Side-chain replacements in a minibinder against a Dyella DUF3077 protein

The target was a DUF3077 domain-containing protein from Dyella. Its site was a mostly helical surface with an adjoining loop, where nonpolar side chains lay among polar and charged ones.

Target sequence: MNEKANGAWLTLNTSYYAAPIGNPLTLLDDSYLLLERAHGIVQLMREALQLSPCIDAHALTLALKGVETLMEMSAGSAEEAHVRLAQIGDGWVASQ

Starting 63-residue minibinder: MTEKQKAVVKAQVAVDKLKYKYNPELYKKVEEVEKKVDNGEVTAQEALKQLDEIADEAKRQAQ

Predicted complex (target, then binder):
Amino acid sequence: MNEKANGAWLTLNTSYYAAPIGNPLTLLDDSYLLLERAHGIVQLMREALQLSPCIDAHALTLALKGVETLMEMSAGSAEEAHVRLAQIGDGWVASQ
Amino acid sequence: MTEKQKAVVKAQVAVDKLKYKYNPELYKKVEEVEKKVDNGEVTAQEALKQLDEIADEAKRQAQ
Repeated sequence: MNEKANGAWLTLNTSYYAAPIGNPLTLLDDSYLLLERAHGIVQLMREALQLSPCIDAHALTLALKGVETLMEMSAGSAEEAHVRLAQIGDGWVASQ
Repeated sequence: MTEKQKAVVKAQVAVDKLKYKYNPELYKKVEEVEKKVDNGEVTAQEALKQLDEIADEAKRQAQ
């Protein structure tokens, strides 16, 4: 099933993940790390273009698509974490 | 702005939009920079400088 209902991510043309099993805090940690990696790659590309404006356009495009994948995984992890935290909060509210 | 420069600027915009997804003030400032880029109103250097200034503001808010 290619739906995202269980926190699965689509990373190219197919999902490489089932819904992650685990603590929503771990998903937030993953989201942060993935975003920081995407940010670092963009910063490196900014510096590389400044030093060598003749960088191969195809290679740059591939690197930017890698950034997109990391950002999609980051956003997906954060969205799933928020869903799970809301479910915990609903359980707490119901017990009051 | 060359195509390569624009692509990198747009990547930085996308990263910043995700970083500030839950901070509407900063998110809106990033969108304003993006509009200038799309309209050709700024150079790549000017756009990146403005995005860096927004990032500096975000760091001050986190302190």

All structures and outcomes described here were predicted by computation, and none was measured. The binder met the site mainly through helix 1, while helix 3 reached target R46. Each trial altered the parent, meaning the best binder up to that point, and only a superior variant was carried forward.

Trial 1 combined V8D and L48Y. In helix 1, V8 lay against target R46, L49 and L60, while L48 in helix 3 touched target R46. The pair was predicted to be strongly deleterious. No reliable pose emerged, possibly because aspartate brought a charge among the target's leucines.

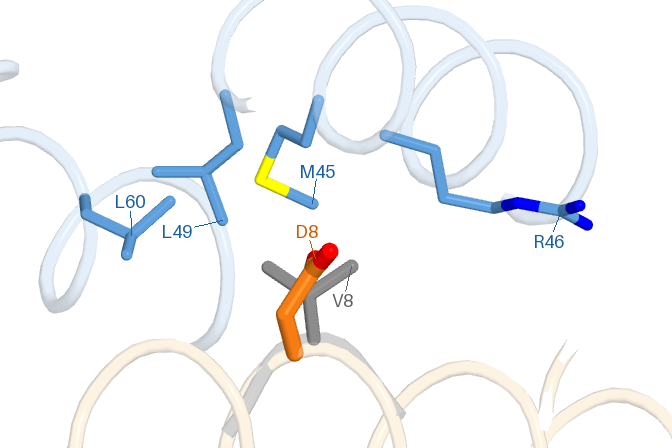
V8D overlaid on the parent's pose, with the old side chain gray, the new one orange and target R46, L49 and L60 blue. Each close-up shows one of several predicted models, with close polar atoms joined by dashes; a bond that most other predictions lack is treated as absent in the text.

Trial 2 made V8I and Q12W. Beside the patch held by V8, binder Q12 touched target V42 and hydrogen-bonded to target Q43 and R46. The variant was far inferior by the score and could not be placed confidently. Added bulk and the loss of glutamine's amide were both plausible causes.

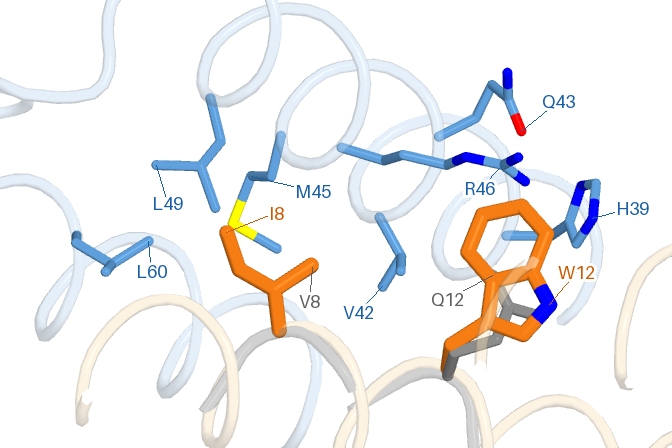
V8I and Q12W with target V42, Q43, R46, L49 and L60.

Trial 3 replaced two helix 1 alanines through A11K and A14W. They had contacted target V42 and M71, respectively. The change was predicted to be deleterious. K11 reached target L64 and V67, and W14 spread over target E68, M71 and E72. However, binder K4 lost target L49 and its hydrogen bond to target I55, suggesting that the larger residues displaced the start of the helix.

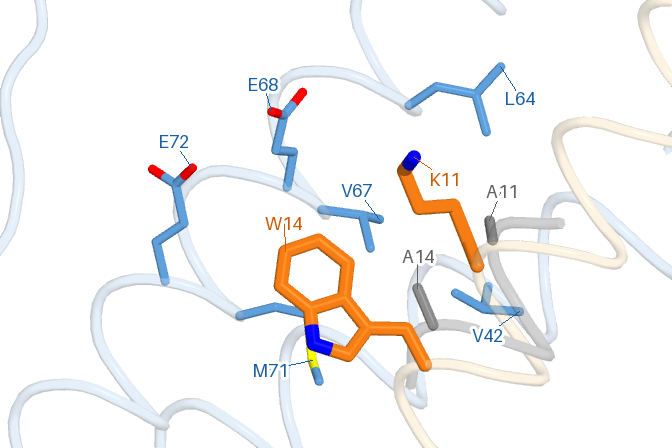
A11K and A14W with target V42, L64, V67, E68, M71 and E72.

Trial 4 introduced A7Y and V15M in helix 1, where A7 grazed target L64 and V15 rested on target H39 and M71. By the score, the result was far inferior. Its placement was uncertain, perhaps because one or both larger side chains held the helix off the surface.

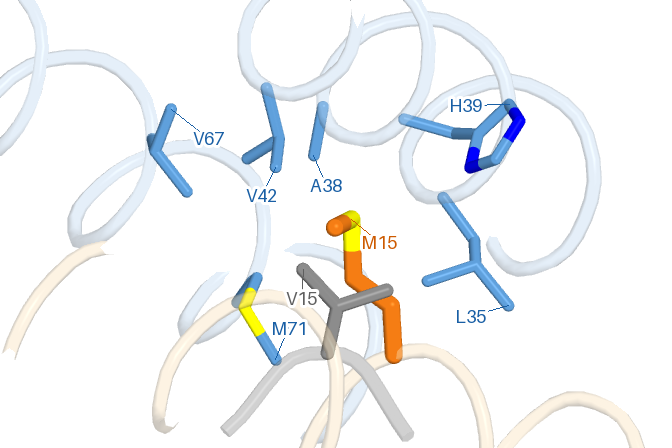
V15M with target L35, A38, H39 and M71.

Trial 5 paired V15L, at the same contact with target H39 and M71, with Y22Q, at a loop residue touching target H82. These replacements were predicted to be deleterious. L15 met target A38, V42 and M71, Q22 had no stable partner, and binder A11 lost target V42. Leucine may have crowded its neighbor, although the two effects were not separated.

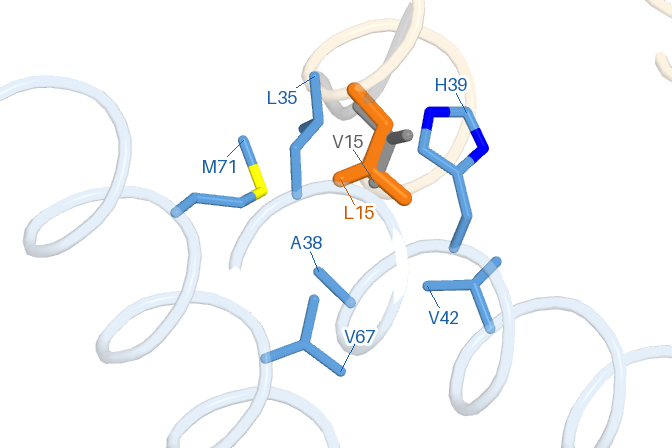
V15L with target A38, H39, V42 and M71.

In trial 6, A11Y altered the contact with target V42, and K21E a loop residue that only brushed target E79. The variant was much inferior to the parent by the score. It had no dependable pose, consistent with too little room for a ring at position 11.

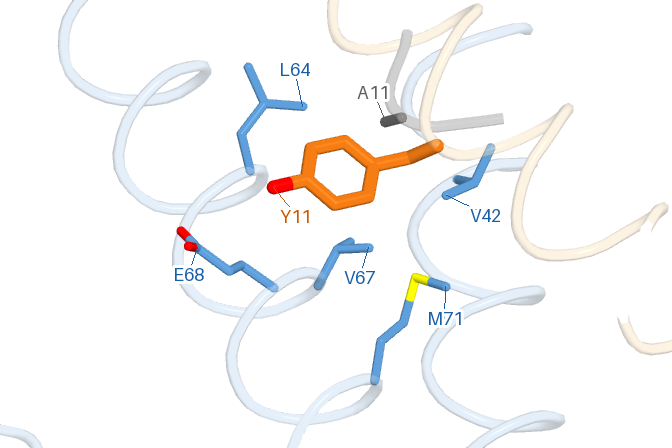
A11Y with target V42, L64, V67 and M71.

Trial 7 tested A11H, again facing target V42, with D52Y in helix 3, where aspartate formed a salt bridge to target R46. The predicted effect was strongly deleterious, and the binding mode was unresolved. Crowding at position 11, removal of the charge pair, or both could have been responsible.

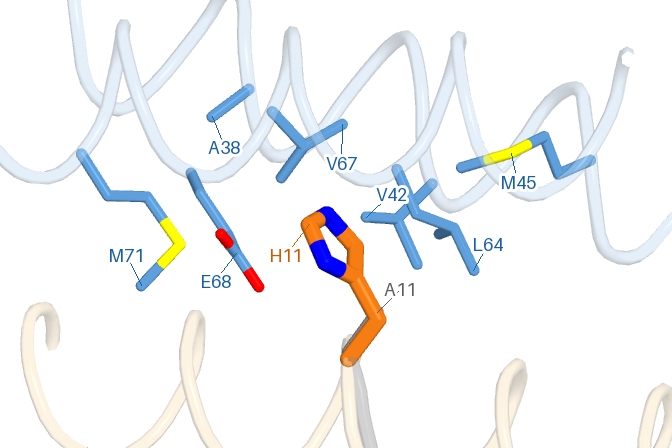
A11H overlaid on the parent's pose, with target V42, L64 and V67.

Trial 8 made K4W and V8M. Both original residues touched target L49 and L60, and K4 also met target A57 and hydrogen-bonded to the target I55 backbone. The pair proved far inferior by the score. No convincing complex formed, perhaps because the space beside the target loop could not accept the bulk.

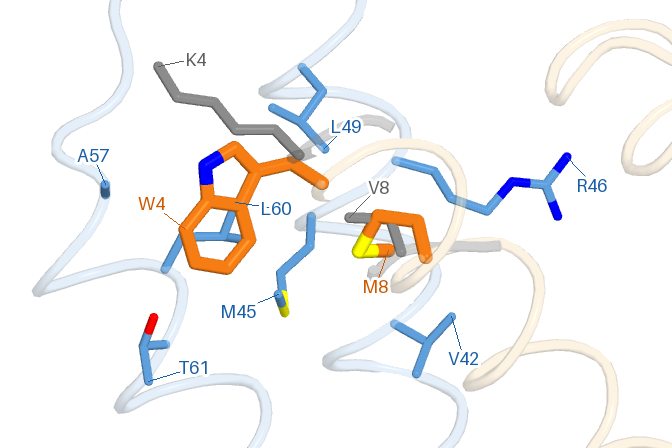
K4W and V8M with target R46, L49, A57 and L60.

Trial 9 changed the same two contacts with target L49 and L60 through K4E and V8A. This was predicted to be strongly deleterious and left the pose uncertain. An acid and a shortened side chain probably covered the leucines poorly.

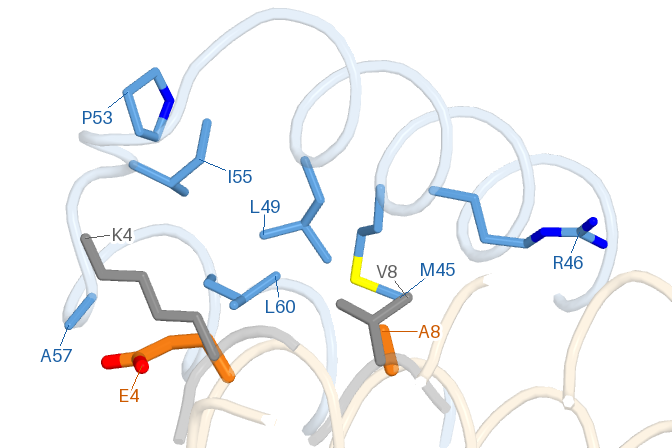
K4E and V8A with target L49, I55, A57 and L60.

Trial 10 combined Q12N with L18Y. Q12 bonded to target Q43 and R46, and L18, late in helix 1, sat against target L35, M71 and A75. The score placed the variant far below the parent, without a trustworthy pose. Asparagine may have been too short for the hydrogen bonds, or tyrosine too large for the nonpolar patch.

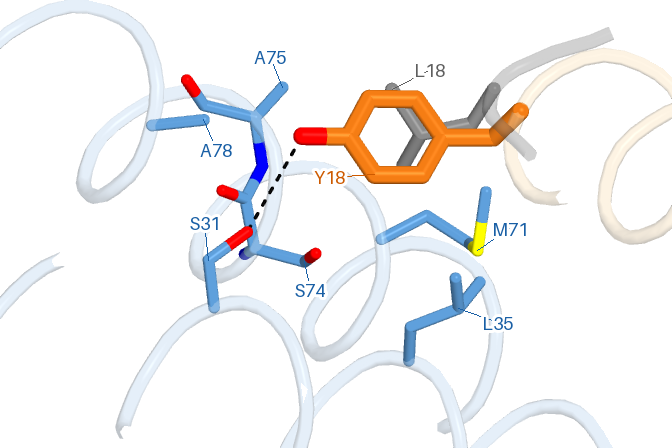
L18Y with target L35, M71, S74 and A75.

Trial 11 applied Q12L to the partner of target Q43 and R46, and V15E to the residue on target H39 and M71. A strongly deleterious effect was predicted, with no settled placement. Removing a hydrogen-bonding group while charging a largely nonpolar contact likely mismatched the surface.

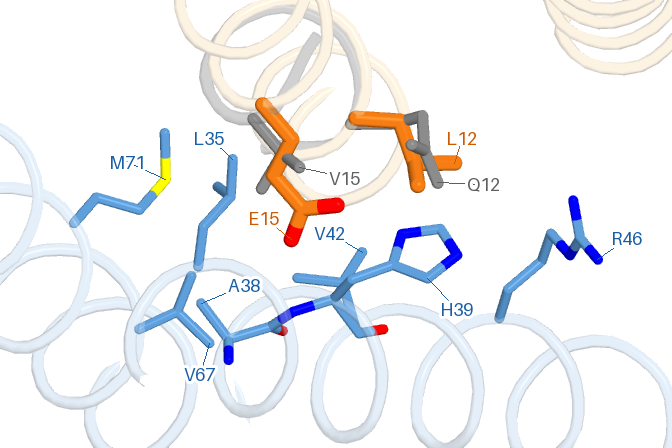
V15E and Q12L with target H39, V42, R46 and M71.

Trial 12 introduced K4Q and A14Q, where K4 bonded to the target I55 backbone and A14 touched target M71. The pair was predicted to be beneficial and was carried forward. Q4 kept the hydrogen bond and lay against target L49, I55 and L60, while Q14 retained target M71. Binder V8 lost target L60, and A11 lost target V42. A neutral amide may have suited the target loop better than lysine, but neither replacement was tested alone.

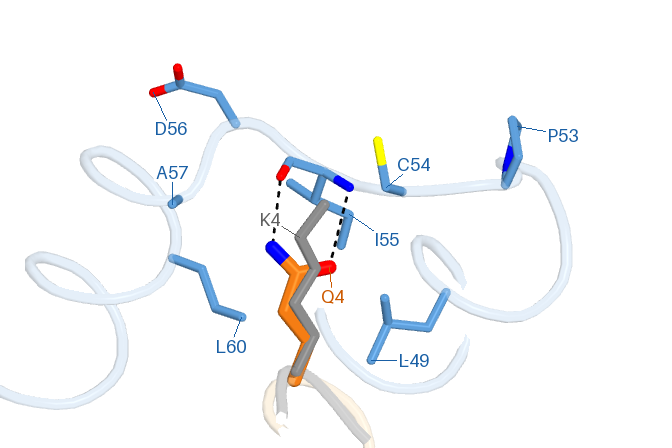
K4Q with target L49, I55, A57 and L60.

Trial 13 made V8S and V15R. In the new parent, V8 contacted target M45, R46 and L49, and V15 contacted target A38 and H39. The variant was far inferior by the score and lacked a reliable pose. Polar side chains presumably could not supply the valines' close nonpolar packing.

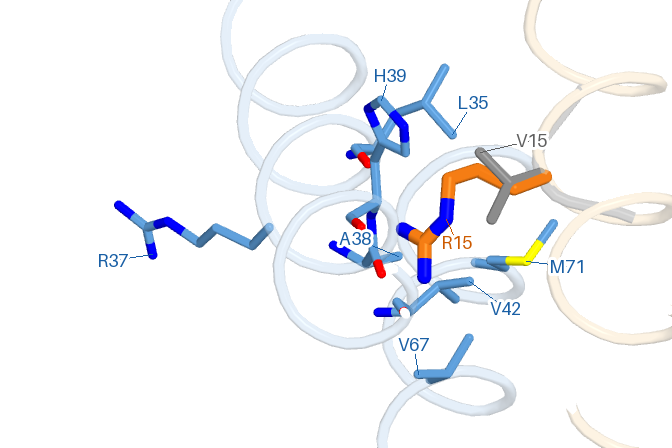
V15R overlaid on the parent's pose, with target L35, A38 and H39.

Trial 14 joined the reversion Q4K, at the contact with target L49, I55 and L60, to K19F, at a helix 1 residue that scarcely reached target L35. The combination was predicted to be deleterious. K4 kept the backbone hydrogen bond, and F19 met target Y32, L35 and H39. The result fitted a preference for glutamine at position 4, although phenylalanine could have carried its own cost.

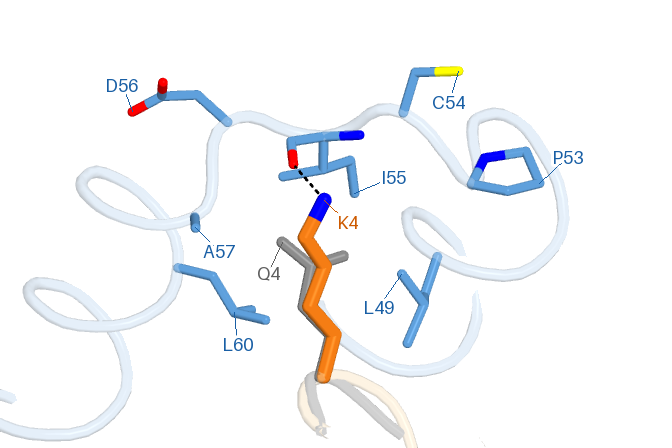
Q4K with target L49, I55, A57 and L60.

Trial 15 tested K10L and L48F. K10 in helix 1 had no persistent target partner, and L48 lay against target R46. This variant was superior by the score and became the parent. L10 likewise made no steady contact, F48 stayed on target R46, and binder Q12 lost its bond to that arginine. Aromatic rings often pack well against arginine, but the contacts did not explain the gain.

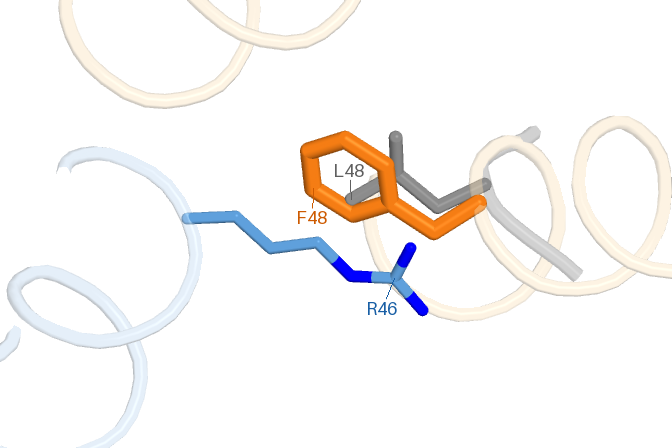
L48F with target R46.

Trial 16 combined Q4I and F48D. Q4 then touched target C54, I55 and L60 and bonded to the I55 backbone, while F48 covered target R46. The replacements were predicted to be strongly deleterious. I4 retained only target L60, whereas D48 gained a salt bridge to target R46. Losing the hold on the loop may have outweighed the new charge pair, since isoleucine's side chain cannot hydrogen-bond.

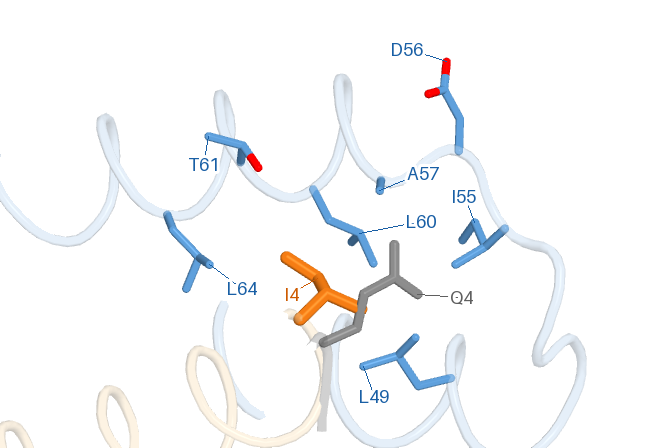
Q4I with target L49, I55 and L60.

Trial 17 made A11W and K19F at two marginal contacts, A11 with target V42 and L64, and K19 with target L35. The outcome was far inferior by the score. W11 reached target L64, V67 and E68, and F19 met target Y32, L35, E36 and H39. Every variant that enlarged position 11 had fared worse, suggesting that close approach there mattered more than added contact.

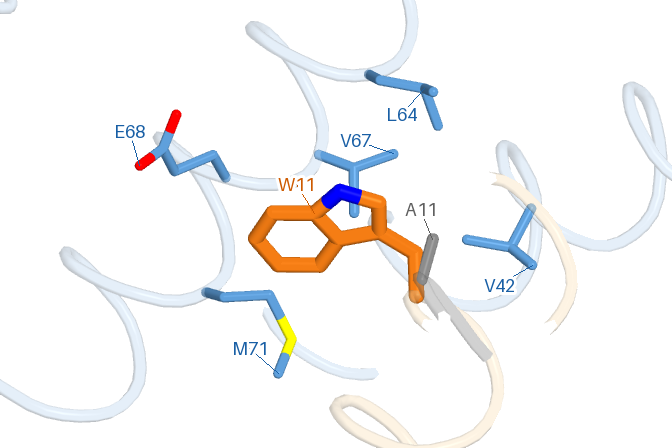
A11W with target V42, L64, V67 and E68.

Trial 18 paired Y22G with A55R. Y22 touched target H82, and A55 in helix 3 had no regular target contact. The pair was predicted to be beneficial and was kept. G22 had no stable partner, while R55 lay against target H39 and hydrogen-bonded to it. Binder Q12 also gained a bond to that histidine, A11 regained target V42, and V15 reached target L35. Arginine's reach plausibly helped, although glycine might also have let the helices settle differently.

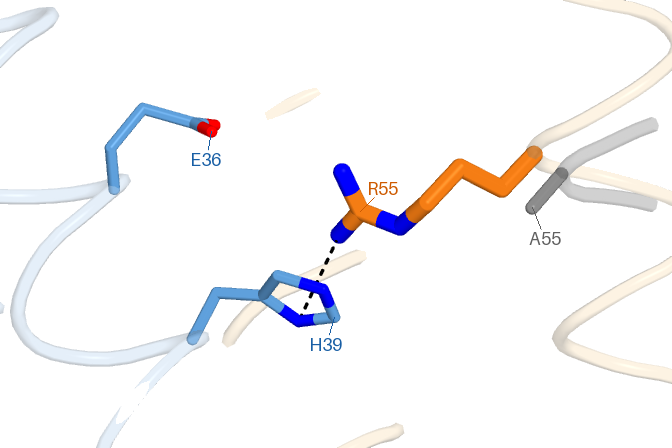
A55R with target E36 and H39.

The best design overall came from trial 18 and carried K4Q, K10L, A14Q, Y22G, L48F and A55R. It was far superior to the start by the score, and its interface was predicted with confidence.

Final sequence: MTEQQKAVVLAQVQVDKLKYKGNPELYKKVEEVEKKVDNGEVTAQEAFKQLDEIRDEAKRQAQ

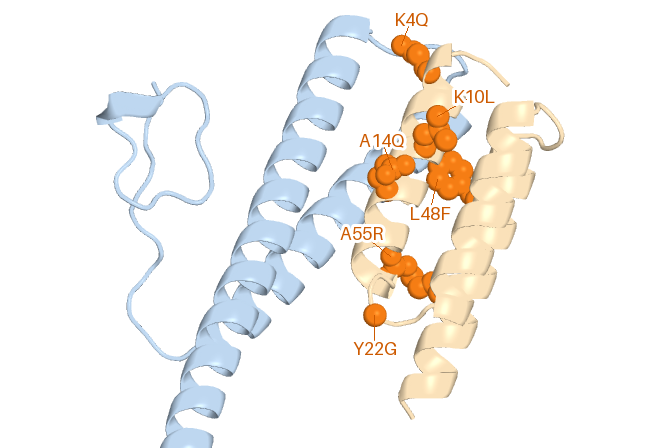
The whole final complex, with the target pale blue, the binder pale orange and side chains that differ from the start as orange spheres.

The predictions favored a binder whose helix 1 carried the interface with compact nonpolar residues: V8 against target M45, R46 and L49, A11 against target V42, and V15 and L18 against target L35 and M71. Around these, they favored glutamine at position 4 to bond with the target I55 backbone and at position 12 to bond with target H39 and Q43, and they accepted it at position 14 beside target M71. Binder K19 paired with target E36. In helix 3, the favored design held target R46 with aromatic F48 and acidic D52, and reached target H39 with the long hydrogen-bond donor R55. The predictions disfavored enlarging position 11, adding bulk or polarity at positions 8, 15 and 18, and giving up the hydrogen bonds at positions 4 and 12. Because every trial changed two residues, these preferences for single positions remained inferences.